Student: The target is a Roadblock/LC7 family protein from Methanococcales: MVVMGAQGKKIDIIYGENTILKLINEEGELLDNAIMDDETATLFITLLNQGVVLSEEINRKYKKDGIRLHKIQDVGTCFADDCRVSIAILPADEKRTASILIGIHKENTHNALIVKPKRASFISFTVLRMLLDNAKTDLE
The starting design is a 65-residue minibinder: SSERRLFLLLRVLVTLESGVPFMSDEEIEKAFMENADPIAKKLGMTKEELIRAIEKLLKRMDKNQ

Computed backbone of the complex, before any changes:
Amino acid sequence: MVVMGAQGKKIDIIYGENTILKLINEEGELLDNAIMDDETATLFITLLNQGVVLSEEINRKYKKDGIRLHKIQDVGTCFADDCRVSIAILPADEKRTASILIGIHKENTHNALIVKPKRASFISFTVLRMLLDNAKTDLE
Amino acid sequence: SSERRLFLLLRVLVTLESGVPFMSDEEIEKAFMENADPIAKKLGMTKEELIRAIEKLLKRMDKNQ
């Protein structure tokens, strides 16, 4: 299942033995991937959901009280097979609402998808559905 | 541990129905049980199917460790 992000980038979510995140650029080229076992995928969902809640709070405080954050807000990191997967927030300003950064980090590469909170919630929900659907039917 | 993994999954599931307030593991388990029907509905399954899916997912995690 493919979810669109900023600048024509997309993430393809593939479930099998593991959950695979493929980050794809505007030209359709693979930028990076992360291979997550079930526990790592559950941690990824947890961090992504926390990012959604925090980004919505950041948006609310900016719109209501004028409170502006000037730095990327780190939410957390989980460890996949050969990489770190990070969740962070690009804060709101006069030009944009807060966004979520999904980063895949390997020894020499750093690639990120930027998505709005609703799109991030959809990614989180999709991974959760894939985990639960596979567990529901897989062992029968 | 299997108990830590259970509470991690329950926290994720409770988030579907409500925001992420600060909750202890006991509070999360109670919130899940009180909200299991609407949580399962959002996932397109029955409460019984959801509980079975959670148990099987925990078994997969344990088998891989």
């Amino acid at each position: 299942m493919v979810v669109m992000g900023a600048q024509g980038k997309k993430i393809d979510i593939i479930y099998g033995e593991n959950t695979i995140l493929k980050l794809i650029n505007e030209e359709g080229e693979l930028l990076d991937n992360a291979i997550m076992d079930d526990e790592t995928a559950t941690l990824f969902i947890t961090l992504l959901n926390q990012g959604v809640v925090l980004s919505e709070e950041i948006n609310r405080k900016y719109k209501k009280d004028g409170i502006r954050l000037h730095k990327i807000q780190d939410v957390g990191t989980c460890f996949a097979d050969d990489c770190r997967v990070s969740i962070a927030i690009l804060p709101a300003d006069e030009k944009r609402t807060a966004s979520i950064l999904i980063g895949i980090h390997k020894e020499n590469t750093h690639n990120a998808l930027i998505v709005k909170p609703k799109r991030a919630s959809f990614i989180s929900f999709t991974v959760l559905r894939m985990l639960l659907d596979n567990a529901k039917t897989d062992l029968e | 541990s299997s108990e830590r993994r259970l509470f991690l999954l329950l926290r994720v599931l409770v988030t579907l129905e409500s925001g992420v307030p600060f909750m202890s593991d006991e509070e999360i388990e109670k919130a899940f049980m009180e909200n299991a029907d609407p949580i399962a509905k959002k996932l397109g399954m029955t409460k019984e199917e959801l509980i079975r899916a959670i148990e099987k997912l925990l078994k997969r995690m344990d088998k891989n460790q």
How does it sit?

Tutor: In binder helix 1, L8, L9, V12, L13 and L16 cover target residues including T42, I45, T46, F125 and L128, while R5 pairs with the target's E39. Helix 2 rests its L43 against the target's F125, L128, R129 and L132. Helix 3 brings R60 to the target's Y15, D38 and D138. All structures and outcomes here are predictions, not measurements.

Student: The binder's L43 fills that hydrophobic patch, and R60 hydrogen-bonds to Y15 and pairs with both aspartates. Would you expect L43F and R60K to help engagement?

Tutor: No, predicted engagement seems unaffected, so the start remains our working design. F43 covers the same patch and K60 keeps both salt bridges, though hydrogen bonds to the target's R129 and Y15 disappear. Preserving hydrophobicity and charge may be enough.

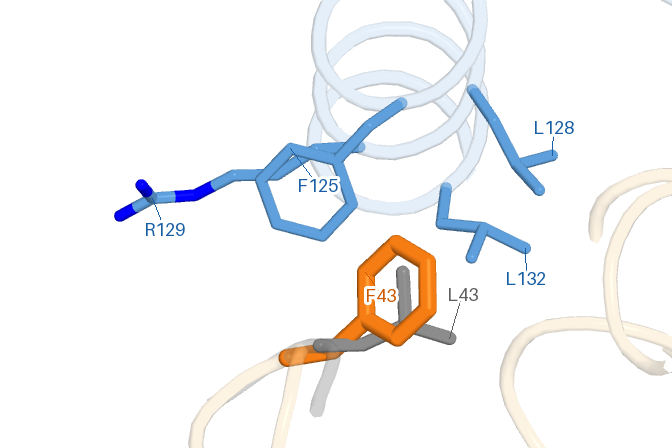
L43F beside target F125, L128, R129 and L132, with the old side chain gray, the new one orange and target residues blue. Only one of the repeated predictions is pictured each time, with dashes for its possible hydrogen bonds; the text counts only contacts that most of the models share.

Student: L9 touches the target's T42, and loop residue M45 grazes its L132 and D133. Is L9M with M45K an improvement or a regression?

Tutor: A predicted regression. M9 still touches T42. K45 pairs with D133 but lies near the target's K136, so repulsion may offset that gain, though neither mutation is tested alone.

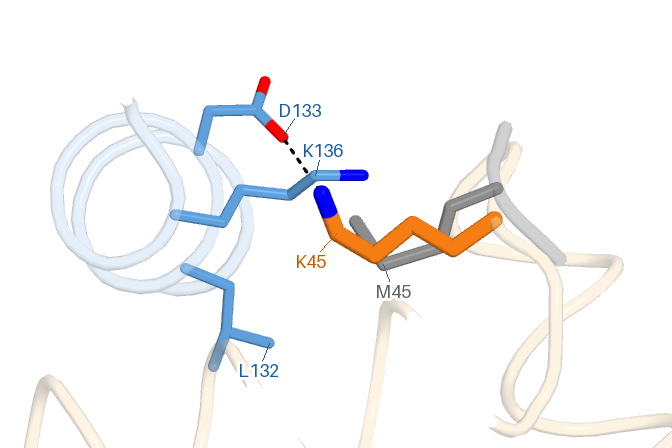
M45K near target L132, D133 and K136.

Student: V12 sits against the target's I45, T46 and L128, M45 only brushes the surface, and E49 in helix 3 touches the target's K136. Is the V12I, M45L, E49L variant a poorer binder?

Tutor: Yes, it is predicted to be much poorer. No reliable placement emerges, so there are no contacts to show which mutation is responsible.

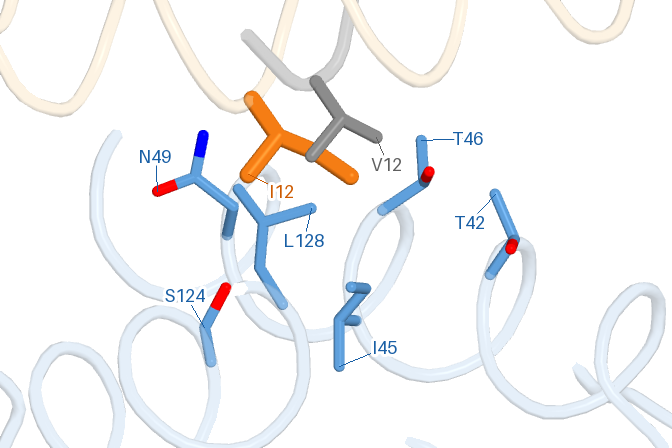
V12I with target T42, I45, T46 and L128.

Student: The next step combines V12I with S18T in helix 1 and M33E in helix 2, two positions lacking steady target contact. Does that disrupt association?

Tutor: Yes, modelled association is badly disrupted. I12 keeps valine's partners, and T18 and E33 make no lasting contact. The binder's L8 loses the target's T42 and L43, which may reflect a shifted helix, but the contacts hardly explain so large a drop.

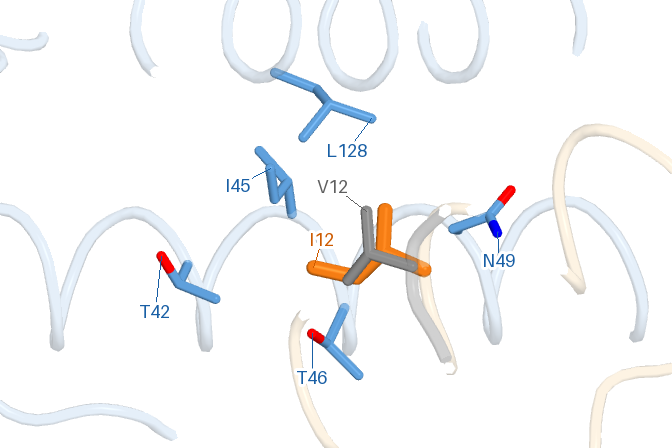
V12I among target I45, T46, N49 and L128.

Student: R5 and R60 form salt bridges, and K56 in helix 3 touches the target's A135 and L139. Would R5E, K56S and R60V leave binding unaffected?

Tutor: No, predicted binding drops sharply, with no dependable bound arrangement. Three positive charges vanish, and a negative one replaces the partner of the target's E39. A poor match to this acidic surface is the likely cause.

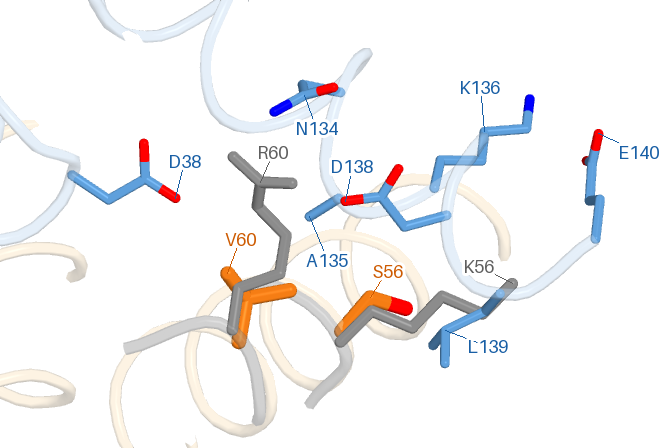
K56S and R60V near target D38, A135, D138 and L139.

Student: L16 contacts the target's F125 and L128, and M61 in helix 3 contacts its D38 and E39. Do L16M and M61I reduce binding?

Tutor: Yes, they are expected to. M16 now reaches the target's S121, F122 and F125, and I61 its E39 and T42, while the binder's R5 and L8 lose some packing. Both replacements are hydrophobic, so shape may be the problem.

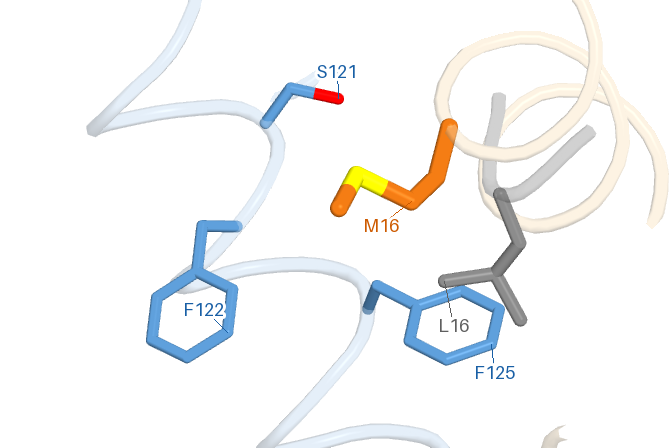
L16M by target S121, F122 and F125, with the old binder laid onto the new pose.

Student: Again L16 starts against the target's F125 and L128, and K56 against its A135 and L139. Should L16N with K56R help engagement?

Tutor: No, the prediction is that they hinder it. R56 keeps A135 and hydrogen-bonds to the target's K136 backbone, but N16 only skims its N49, S121 and F125. A small polar group probably replaces leucine's packing poorly.

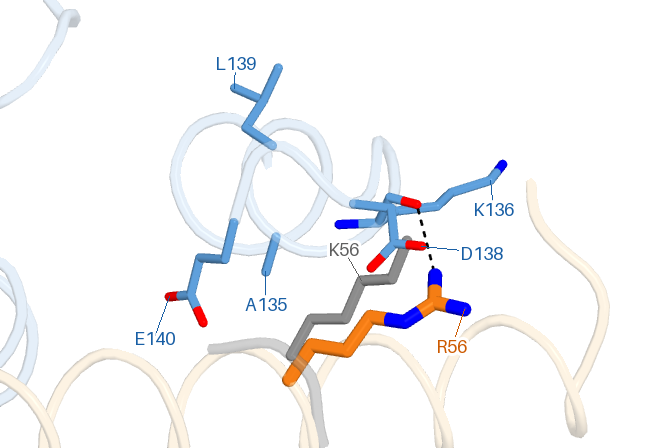
K56R beside target A135, K136 and L139.

Student: The binder's L43 spans four target residues. In helix 3, R52 has no steady partner and L57 touches the target's D38. Is L43I with R52N and L57F an improvement or a regression?

Tutor: A large computed regression. F57 adds the target's L131 and A135, but I43 packs against only its F125, though the backbone hydrogen bond to R129 survives. Isoleucine branches near the backbone and may cover this patch less well, but the other mutations could contribute.

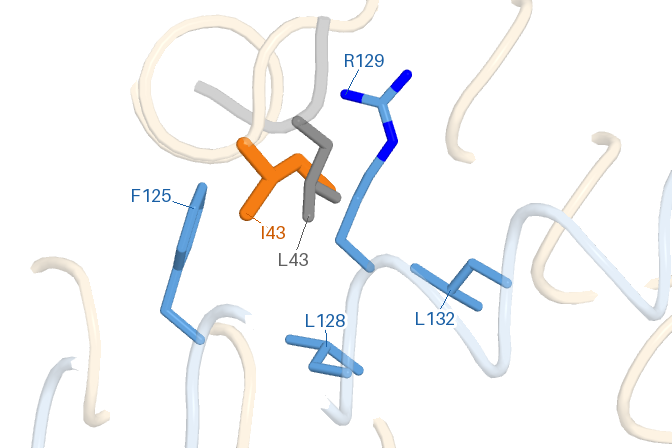
L43I with target F125, L128, R129 and L132.

Student: L13 touches the target's L128, E49 touches its K136, and R52 is free. Do L13F, E49D and R52Y make a poorer binder?

Tutor: Yes, far poorer in the prediction. F13 adds the target's L132, while D49 and Y52 merely graze K136. The binder's L16 loses both its partners and L8 loses the target's T46, so the larger ring may be displacing its neighbours.

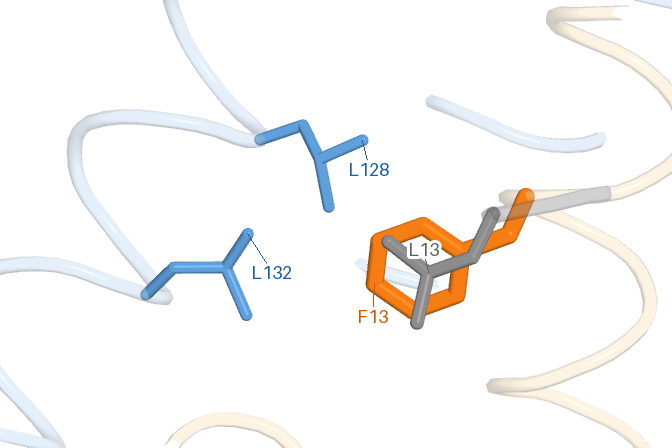
L13F against target L128 and L132.

Student: In helix 1, L6 and S18 lack steady contacts, while V12 still meets the target's I45, T46 and L128. Do L6A, V12I and S18G disrupt association?

Tutor: No, modelled association is about the same, and the working design stays. I12 trades T46 for the target's T42, and A6 and G18 remain off the interface. Isoleucine can apparently be tolerated, so its earlier companions may have mattered.

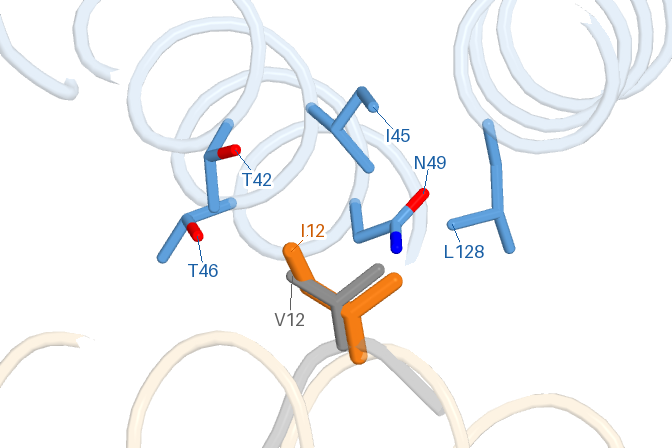
V12I beside target T42, I45, T46 and L128.

Student: R5 pairs with the target's E39, V12 has its usual partners, and T15 in helix 1 touches the target's N49. Is it true that R5K, V12I and T15L leave binding unaffected?

Tutor: No, computed binding falls steeply. K5 keeps the salt bridge, but I12 loses the target's T46, and L15 leaves N49 and scarcely reaches its V53. Two bulkier hydrophobic side chains may fit poorly along this partly polar stretch.

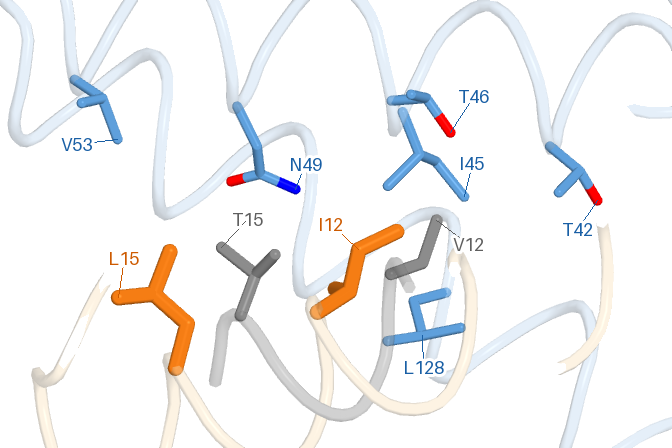
V12I and T15L along target I45, T46, N49 and V53.

Student: V12 lies by the target's I45, T46 and L128, the binder's L43 on its hydrophobic patch, and A53 in helix 3 by the target's K136. Would you expect V12N, L43F and A53K to help?

Tutor: Yes, they are predicted to help, and this becomes the working design. N12 hydrogen-bonds to the target's backbone at T42 and T46 and to the T46 side chain. F43 keeps all four packing partners, and K53 joins it on the target's L132. Asparagine's amide plausibly suits the threonines, although the binder's L8 loses packing and no mutation can take sole credit.

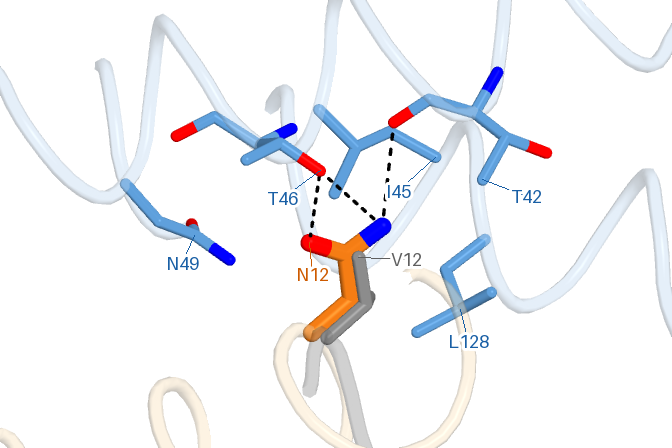
V12N among target T42, I45, T46 and N49.

Student: Now L8 only brushes the target's T42 and T46, while R60 engages its Y15, D38 and N134. Is L8F with R60H an improvement or a regression?

Tutor: A large predicted regression. F8 makes no firmer contact. H60 hydrogen-bonds to D38 and touches the target's K136, but loses the salt bridge and the Y15 bond. Histidine is shorter and mostly uncharged, which probably suits this site poorly.

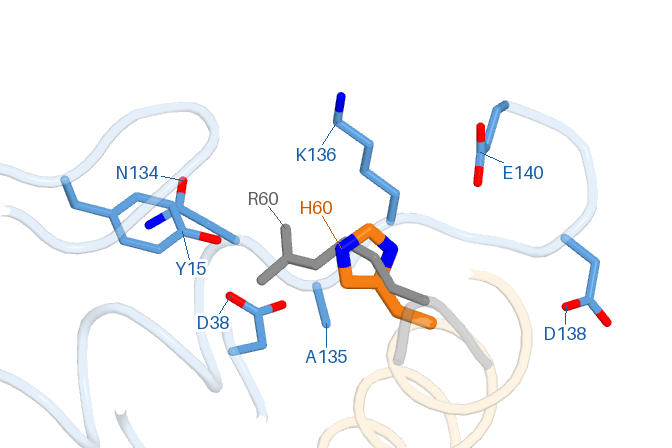
R60H near target Y15, D38, N134 and K136.

Student: L9 rests on the target's T42, and loop residue V20 has no steady partner. Do L9K and V20L reduce binding?

Tutor: Yes, expected binding is greatly reduced, and the binder has no trustworthy placement. A charge in the hydrophobic face of helix 1 could upset docking or folding, but no contacts confirm that.

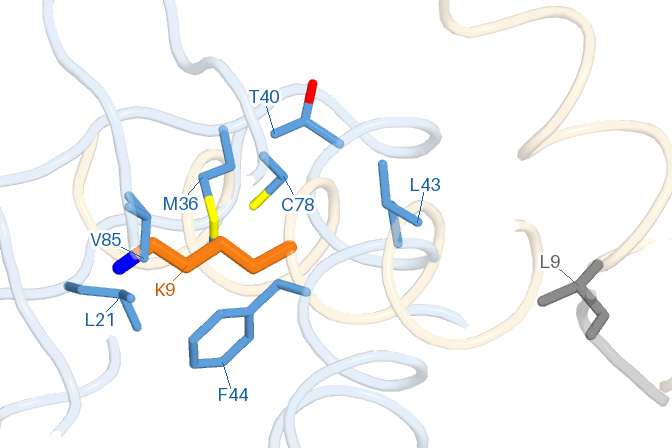
L9K, with the variant laid onto the earlier design's pose and target M36, T40, L43 and F44 drawn.

Student: K42 in helix 2 leans on the target's F125, and K56 on its A135. Is the K42M, K56R variant a poorer binder?

Tutor: No, it is predicted to be better, and both mutations join the working design. M42 only grazes F125 and R56 keeps A135, so the contacts don't explain the gain. It does hint that L16N was the liability when paired with K56R earlier.

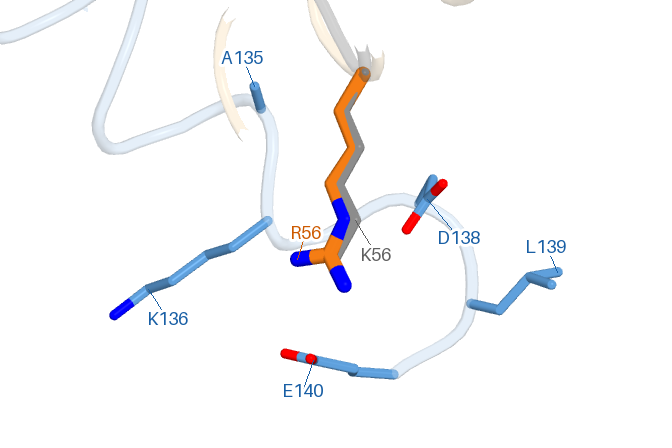
K56R with target A135, K136 and D138.

Student: In the loops, P21 touches the target's V53 and M45 grazes its D133. R60 bonds to the target's Y15, D38, L131 and N134. Do P21L, M45F and R60K disrupt association?

Tutor: No, modelled association is promoted, and all three are kept. L21 spreads over the target's Q50, V53 and L54, F45 settles on its L132, and K60 retains the Y15 bond and D38 salt bridge. Added hydrophobic coverage from the loops is a plausible reason, though the mutations aren't separated.

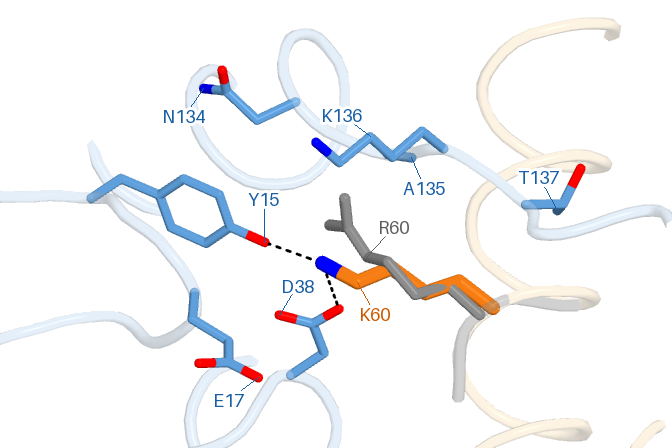
R60K beside target Y15, E17, D38 and N134.

Student: Which design is best overall?

Tutor: This last one, carrying V12N, P21L, K42M, L43F, M45F, A53K, K56R and R60K. It is predicted to bind far better than the start, with a confidently modelled interface. Its sequence is: SSERRLFLLLRNLVTLESGVLFMSDEEIEKAFMENADPIAKMFGFTKEELIRKIERLLKKMDKNQ

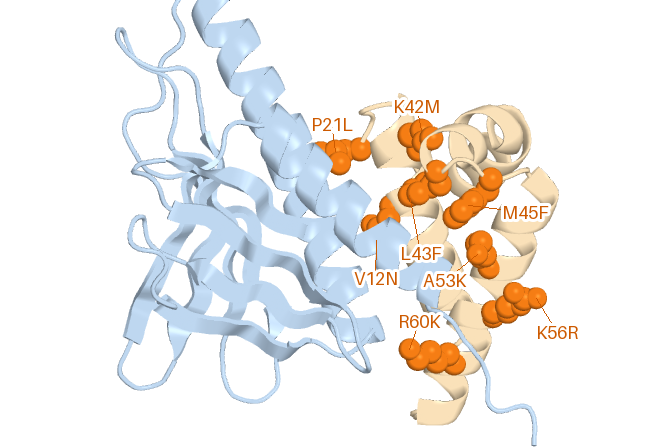
The final complex, with the target pale blue, the binder pale orange and side chains that differ from the start as orange spheres.

Student: So what does this target want from a binder?

Tutor: The predictions favor broad hydrophobic cover of the target's F125, L128 and L132, using leucine or phenylalanine at binder position 43, supported by L13 and F45. Leucine at binder position 21 extends the interface to the target's V53 and L54. Along the target's more polar T42, T46 and N49, they favor a hydrogen-bonding asparagine at position 12, flanked by the binder's L8, L9, T15 and L16.

They also favor positive side chains at binder positions 5, 53 and 60, opposite the target's E39, D133 and D38. Either arginine or lysine serves at 60.

Designs fare worse when they give up the positive charge at 5 or 60, put lysine at 9 or 45, enlarge 13 or 15, replace L16, or use isoleucine at 43. Because every step combines mutations, each of these preferences is an inference.